# Engineering a nanobody against a phytoplasma GGDEF domain

The target is the GGDEF domain of the membrane protein-large ribosomal subunit bL9 fusion protein from Aster yellows witches'-broom phytoplasma.

Target sequence: KTLAIAMIAFDNLAESLIRYDLSEQSQIQGEYLSALSDYIEPYESYLKQLIDDRFLLLLNRQNLDKMLENKFSILDTIRNISHKYQLKVTLSMGIACWNLSYEKLATYSQNAIELAQKRGGDQVVVNIE

Starting nanobody, numbered sequentially: EVQLLESGGGEVQPGGSLRLSCAASGFTFDESILSWYRQAPGKQREWVSTIYLSGRTNYAESVKGRFTISRDNAKNTLYLQMSSLRAEDTAVYYCATTGKYFSITPNGGFADYWGQGTLVTVKP

Predicted structure:
């Protein structure tokens, strides 16, 4: 089995947007969401939006390797948007791989993203089982 | 514990070839990202090549076309086949791996475990 599950979260997004009116909040949040969607699109991978600016992403080995090779350039893209708006929004990701049940992949990916966030966010934690 | 032991270094004439080996133990070799790095005298350690989980390979521009990374999962051994060697390839070569848990950060390194290195000297 060659499935990996990635949990993805924008760090500090809701808190960072409080000072904007609702229209501006939607516009800025849409820019972050579009950046993530655009990054994932070439991989033809399943991306599902969850609650609280969280996402679930399904990856195969080839797509994970490509992301490792570009050092998860989405991190840079998100930081650039945040610099534009003078916000401290970053992206965190936790990934669990392979020979595991879907339930364990989901649990282990959640544990990995929690570790990324505990370390200050703006990073990807990978767990290869 | 993770152990990486390089061998195969030595002296070689320009244009020559060497094959470096890295014997690995203490981790699941076939589910690991494996790399070669090198450090020339007086310089910072630089990335040479990586073999990824799917078998994809990538190379620093300076060695592309001349070096080939490979692995033998049955022997838990990583290889670097070097050909068309040049004086600037003189360095201590290290194998490295990420381990099972690793992080990618904007400022952080990629590999957490390193061998002790093997010296390759290409005569001027």
């Amino acid at each position: 089995k060659t499935l990996a599950i990635a949990m993805i979260a924008f760090d500090n997004l809701a808190e960072s947007l409080i000072r904007y009116d609702l229209s501006e909040q939607s516009q800025i949040q849409g820019e972050y969401l579009s950046a993530l969607s655009d990054y994932i699109e070439p991989y033809e991978s399943y991306l599902k939006q969850l609650i609280d600016d969280r996402f679930l992403l399904l990856l195969n080995r080839q797509n994970l390797d490509k992301m490792l090779e570009n050092k998860f350039s989405i991190l840079d893209t998100i930081r650039n948007i945040s610099h534009k708006y003078q916000l401290k929004v970053t992206l965190s990701m936790g990934i669990a791989c392979w020979n595991l049940s879907y339930e364990k992949l989901a649990t282990y990916s959640q544990n990995a993203i929690e570790l990324a966030q505990k370390r200050g966010g703006d990073q990807v934690v990978v767990n290869i089982e | 514990e993770v152990q990486l032991l390089e061998s195969g270094g030595g002296e070689v004439q320009p244009g020559g070839s060497l094959r470096l080996s890295c014997a690995a133990s203490g981790f699941t070799f076939d589910e690991s990202i494996l790399s070669w790095y090198r450090q020339a005298p007086g310089k910072q350690r630089e990335w040479v090549s990586t073999i990824y989980l799917s078998g994809r390979t990538n190379y620093a521009e300076s060695v592309k076309g001349r070096f080939t990374i490979s692995r033998d999962n049955a022997k838990n051994t990583l290889y670097l086949q070097m050909s068309s060697l040049r004086a600037e390839d003189t360095a201590v070569y290290y194998c490295a791996t990420t381990g099972k848990y690793f992080s990618i950060t904007p400022n952080g390194g990629f590999a957490d475990y390193w061998g002790q290195g093997t010296l390759v000297t290409v005569k001027p």

All structures and changes in binding described here are computed, not measured.

## Round 1: Tyr52Lys

The binder's Tyr52, in CDR2, rests against Asp65, Leu68 and Glu69 on a target helix. Under Tyr52Lys, predicted affinity falls sharply. No reliable bound arrangement emerges, but a flexible, charged lysine is plausibly a poor substitute for a ring covering Leu68. The starting design remains the parent sequence.

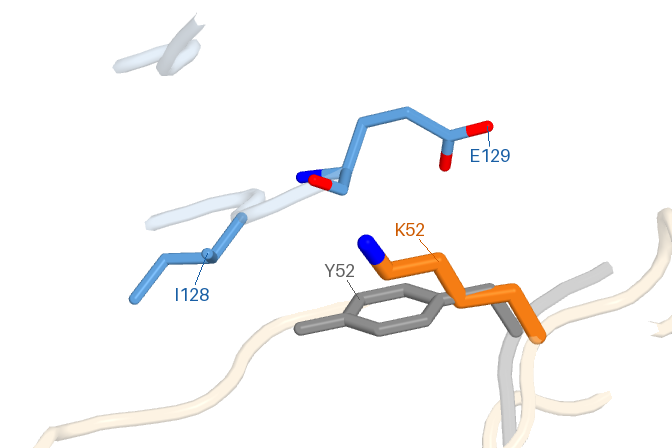
Tyr52Lys near target Ile128 and Glu129, with the old binder overlaid on the new pose, the old side chain gray, the new one orange and target residues blue. Dashes in these pictures mark polar contacts in a single prediction; a bond that most other predictions lack is treated as absent in the text.

## Round 2: Pro106Asp

Pro106 in CDR3 lies against target Arg79 and Asp122. The prediction for Pro106Asp is a probable loss in affinity, so proline stays.

The aspartate forms a salt bridge with Arg79 but also approaches target Asp76, and repulsion may outweigh the new attraction. Elsewhere, binder Glu31 loses its links to target Arg61 and Trp98.

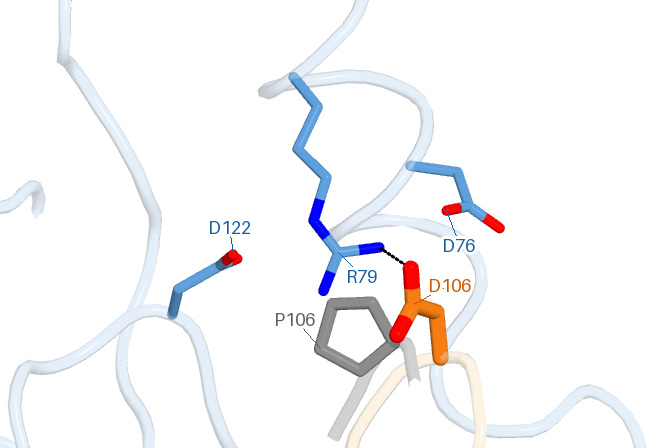
Pro106Asp beside target Asp76, Arg79 and Asp122.

## Round 3: Ile104Phe

Ile104 in CDR3 nestles among target Leu68, Lys71, Phe72 and Val124, and its backbone hydrogen-bonds to that of Val124. Engineered into the parent sequence, Ile104Phe loosens predicted binding and is dropped.

Phenylalanine keeps the backbone bond but packs only against Leu68 and Phe72, and binder Glu31 again loses its partners. The site probably accommodates a branched aliphatic side chain better than a broad ring.

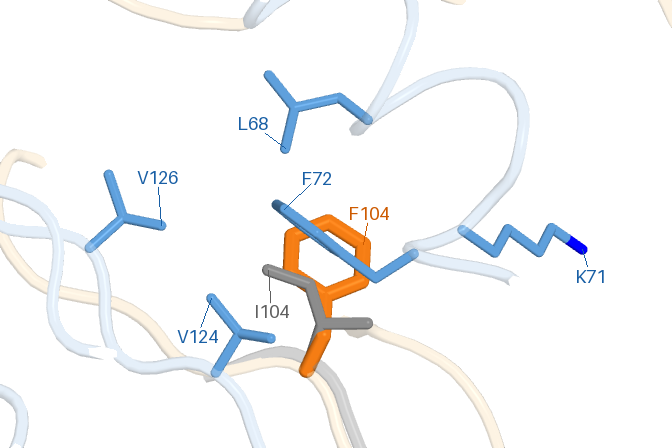
Ile104Phe among target Leu68, Lys71, Phe72, Val124 and Val126.

## Round 4: Phe102Leu

Phe102 in CDR3 contacts target Leu68, Val126 and Ile128, spanning helix and strand while pairing its backbone with Val126. Following Phe102Leu, the nanobody is expected to bind far more weakly, and it cannot be placed dependably on the target. Leucine is also hydrophobic, which suggests that size and shape matter here. Phenylalanine stays.

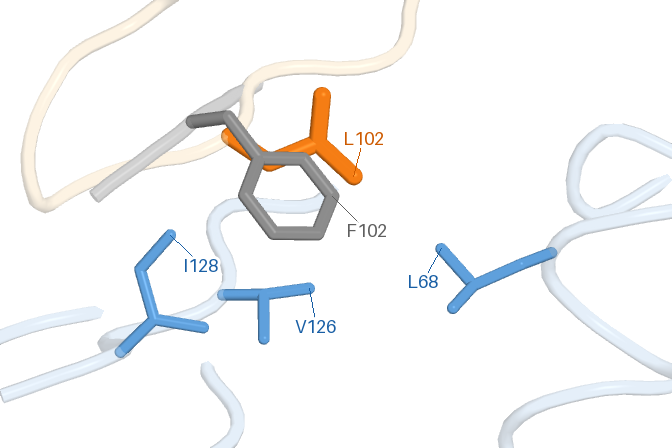
Phe102Leu with target Leu68, Val126 and Ile128.

## Round 5: Ser54Thr + Asn107Gly + Gly109Leu

Ser54 in CDR2 touches target Arg61 and hydrogen-bonds to Asp65 through both side chain and backbone. Asn107 and Gly109 in CDR3 have no lasting target contacts. Under Ser54Thr + Asn107Gly + Gly109Leu, predicted affinity goes up, and this variant becomes the parent sequence.

Thr54 keeps the hydrogen bonds and adds packing against Asp65, although binder Asn58 loses contact with target Glu69. Positions 107 and 109 still do not engage the target. Threonine's extra methyl group may improve the fit, or the other replacements may favorably shape CDR3; their contributions cannot be separated.

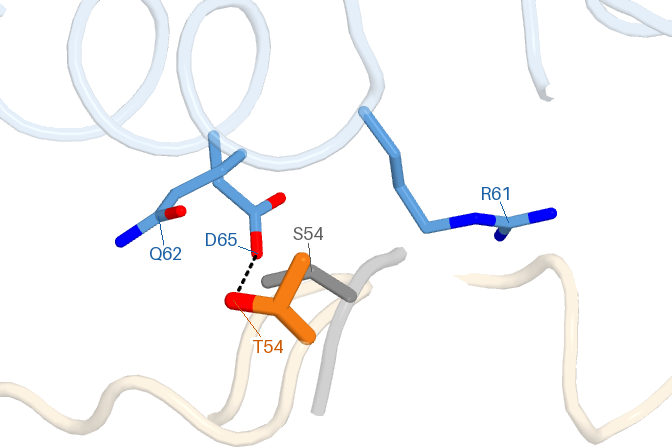
Ser54Thr beside target Arg61, Gln62 and Asp65.

## Round 6: Glu31Asp + Arg56Gly + Phe102Gly

Glu31 in CDR1 forms a salt bridge with target Arg61 and a hydrogen bond to Trp98. Arg56 in CDR2 touches target Lys66 and pairs with Glu69, while binder Phe102 occupies its hydrophobic site. The prediction for Glu31Asp + Arg56Gly + Phe102Gly is probably a large loss in affinity, and the set is discarded.

The modelled complex is too uncertain to interpret. Given round 4, removal of the Phe102 ring is the leading suspect, though this round does not isolate it.

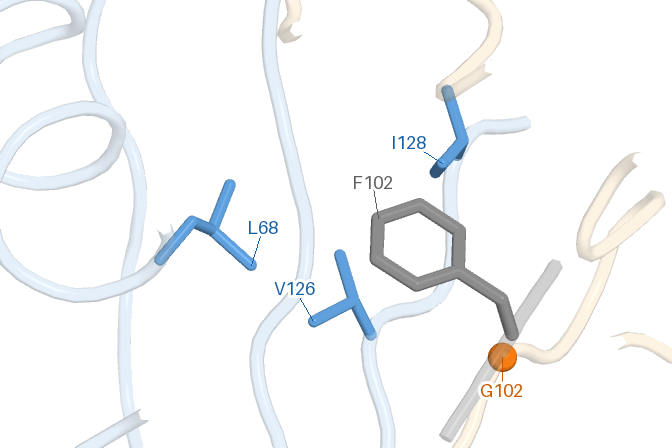
Phe102Gly with target Leu68, Val126 and Ile128.

## Round 7: Tyr52Phe

Tyr52Phe removes the hydroxyl from the CDR2 ring that lies on target Asp65, Leu68 and Glu69. Introduced into the parent sequence, it roughly preserves predicted binding.

Phenylalanine touches the same residues. Together with the lysine result, this suggests that the ring matters more than its hydroxyl. With no clear gain, tyrosine stays.

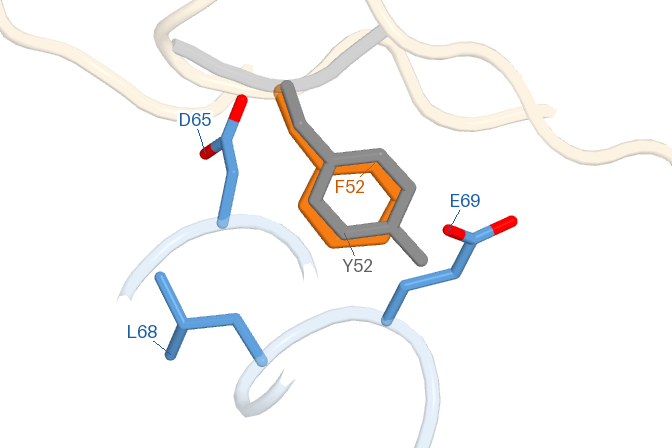
Tyr52Phe against target Asp65, Leu68 and Glu69.

## Round 8: Phe102Tyr

Phe102Tyr adds a hydroxyl to the CDR3 ring seated among target Leu68, Val126 and Ile128. Following this replacement, the nanobody is predicted to bind far more weakly, so the parent sequence stands.

No trustworthy pose results. The hydroxyl may crowd the site or be buried without a partner. With leucine also disfavored, the site appears closely matched to phenylalanine.

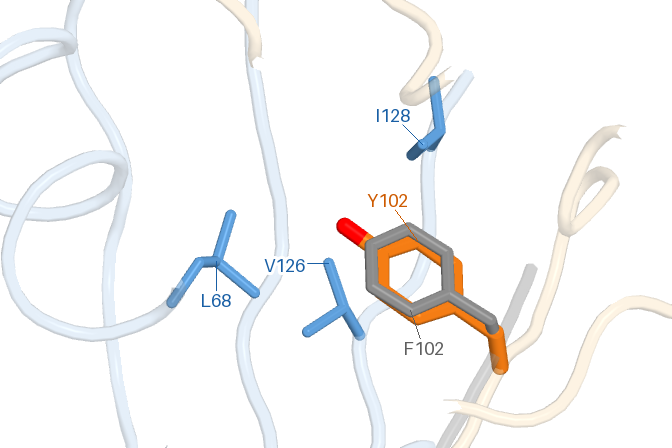
Phe102Tyr with target Leu68, Val126 and Ile128.

## Round 9: Arg56Gly

Arg56 in CDR2 lies against target Lys66 and forms a salt bridge with Glu69. Under Arg56Gly alone, computed affinity rises slightly, and the replacement is carried forward.

Glycine only grazes target Asp65 and Glu69, but binder Asn58 gains a hydrogen bond to the Glu69 backbone. The salt bridge may have been worth little after the cost of immobilizing arginine beside a positive lysine.

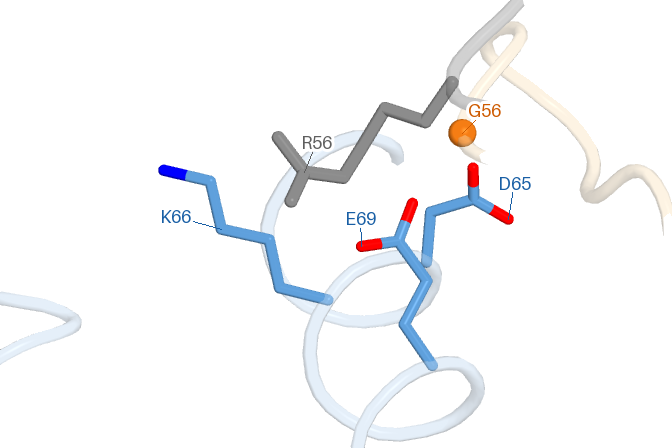
Arg56Gly near target Asp65, Lys66 and Glu69.

## Round 10: Glu31Asp

Glu31Asp shortens the CDR1 side chain that reaches target Arg61 and Trp98. The prediction is probably a slight gain in affinity, and Asp31 joins the parent sequence.

Aspartate keeps the Arg61 salt bridge and trades the Trp98 hydrogen bond for packing against target Ile128. A shorter chain may hold the charge pair at less cost in flexibility. Since Glu31Asp and Arg56Gly are both tolerated, Phe102Gly most likely explains round 6.

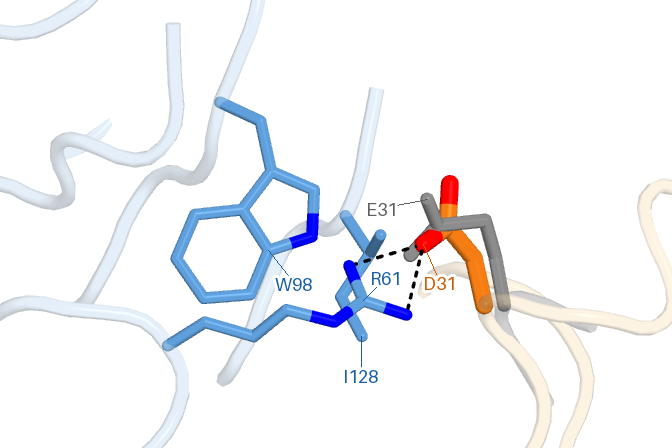
Glu31Asp with target Arg61, Trp98 and Ile128.

## Round 11: Asp31Tyr + Lys100Met + Tyr101Phe

Binder Asp31 pairs with target Arg61. In CDR3, Lys100 meets target Ile128 through packing and a backbone hydrogen bond, and Tyr101 covers target Leu115, Val125 and Asn127. Engineered into the parent sequence, Asp31Tyr + Lys100Met + Tyr101Phe loosens modelled binding and is not kept.

Met100 and Phe101 retain those contacts. Tyr31 touches target Arg61, Trp98 and Ile128 and hydrogen-bonds to Asn99, but cannot form a salt bridge. The missing charge pair is a plausible cause, though any of the replacements could contribute.

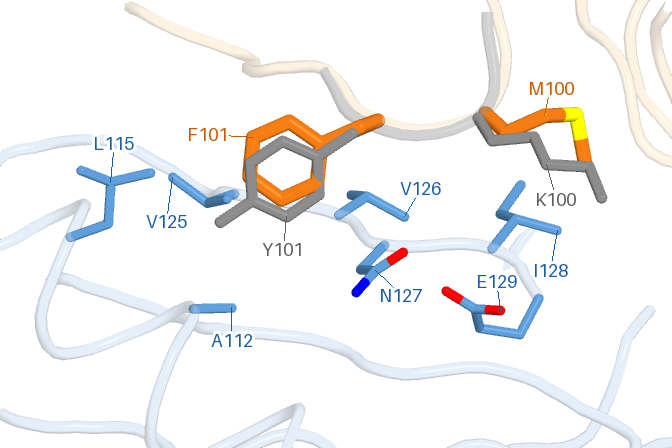
Tyr101Phe and Lys100Met near target Leu115, Val125, Asn127 and Ile128.

## Round 12: Gly55Tyr + Gly56Asn + Tyr101His

Gly55 and Gly56 in CDR2 only skim the target helix around Asp65, whereas binder Tyr101 lies across target Leu115, Val125 and Asn127. Following Gly55Tyr + Gly56Asn + Tyr101His, the nanobody is expected to bind more weakly, and the parent sequence is retained.

Tyr55 and Asn56 remain peripheral. His101 touches and hydrogen-bonds to Asn127 but leaves Leu115 and Val125, while binder Phe102 loses contact with target Ile128. Reduced hydrophobic packing may explain the decline, although replacing the glycines could also strain CDR2.

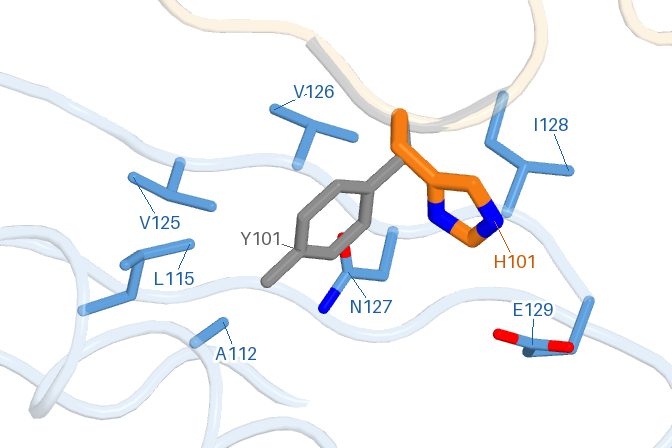
Tyr101His near target Leu115, Val125, Asn127 and Ile128.

## Round 13: Gly55Lys

Gly55 in CDR2 makes only glancing contact with target Asp65. Under Gly55Lys, predicted affinity holds about steady, so glycine stays.

Lys55 hydrogen-bonds to Asp65 through its backbone but forms no salt bridge, which may be why the added charge brings little.

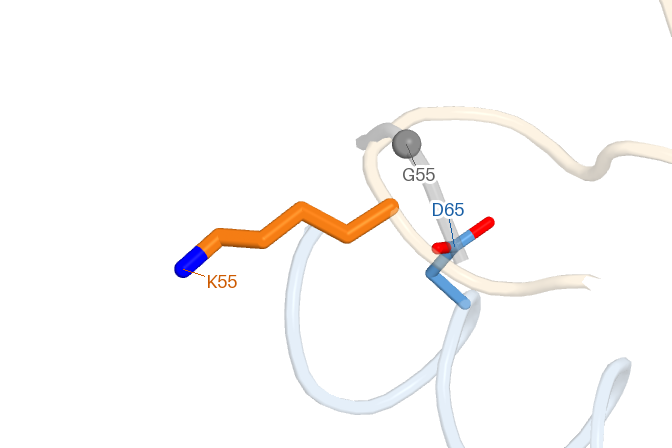
Gly55Lys beside target Asp65.

## Round 14: Thr54Asp + Ile104Val + Pro106Val

Binder Thr54 contacts target Arg61, Gln62 and Asp65. In CDR3, Ile104 sits among target Leu68, Lys71, Phe72 and Val124, and Pro106 meets target Arg79 and Asp122. The prediction for Thr54Asp + Ile104Val + Pro106Val is probably no real difference in affinity, and the set is not adopted.

Asp54 gains a salt bridge with Arg61 but loses the Gln62 contact and the side-chain hydrogen bond to Asp65. Val104 keeps its backbone bond while packing only against Lys71 and Phe72, and Val106 touches only Arg79. Gains and losses may cancel, or each may be small.

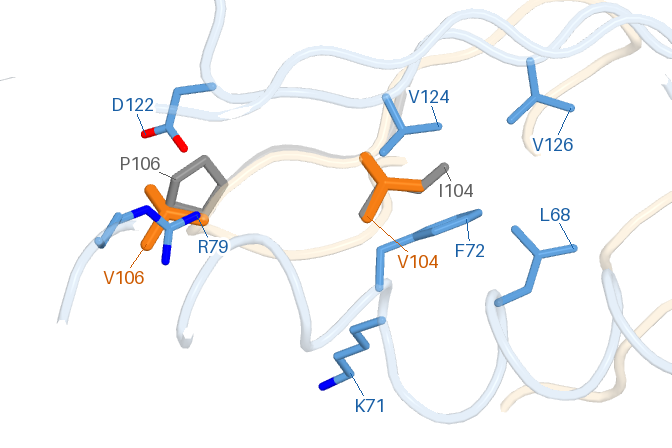
Ile104Val and Pro106Val with target Leu68, Lys71, Phe72, Arg79, Asp122 and Val124.

## Round 15: Asp30Ser

Asp30 in CDR1 hydrogen-bonds through its backbone to target Arg61. Built into the parent sequence, Asp30Ser leaves predicted binding essentially unchanged. Serine makes the same bond, suggesting that the side chain matters little. Aspartate is retained.

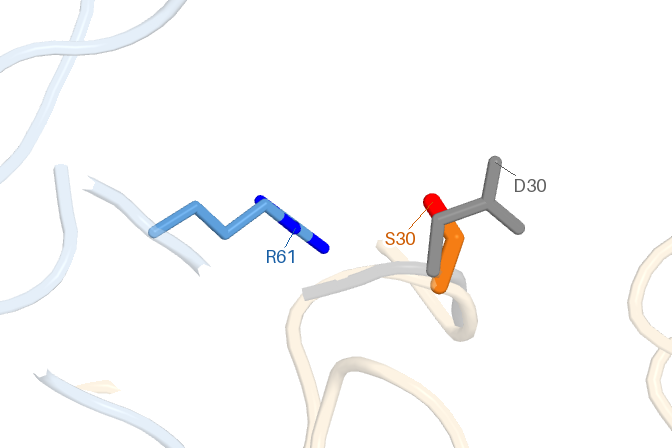
Asp30Ser beside target Arg61.

## The resulting design

The best design is the parent sequence established in round 10, carrying Glu31Asp + Ser54Thr + Arg56Gly + Asn107Gly + Gly109Leu. Its predicted binding is far better than that of the starting nanobody, with moderate confidence in the modelled interface.

Final sequence: EVQLLESGGGEVQPGGSLRLSCAASGFTFDDSILSWYRQAPGKQREWVSTIYLTGGTNYAESVKGRFTISRDNAKNTLYLQMSSLRAEDTAVYYCATTGKYFSITPGGLFADYWGQGTLVTVKP

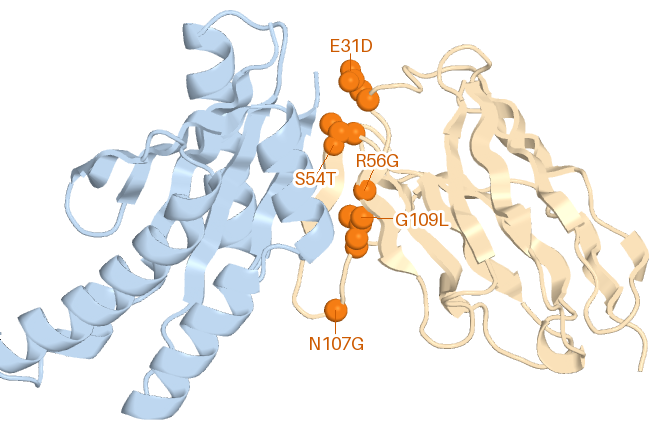
The final complex, with the target pale blue, the binder pale orange and side chains that differ from the start as orange spheres.

## What this target wants from a binder

The predictions favor a CDR3 whose backbone at positions 100, 102 and 104 pairs with the target strand at Ile128, Val126 and Val124, while hydrophobic side chains fill the space toward the Leu68 helix. Binder position 102 is best as phenylalanine, and 104 suits a branched aliphatic residue such as isoleucine. Tyr101 and Pro106 extend the packing, although 101 is never varied alone.

Along the target helix, the predictions favor an aromatic ring at binder position 52 and a short acid at 31 to pair with target Arg61. Threonine at 54 fits against target Asp65, but its apparent benefit is shared with binder Gly107 and Leu109. Binder position 56 needs no side chain, while 30 accepts serine and 55 accepts lysine.

The choices to avoid in the binder are a smaller or hydroxylated side chain at 102, lysine at 52, a bulky ring at 104 and an acid at 106, near target Asp76.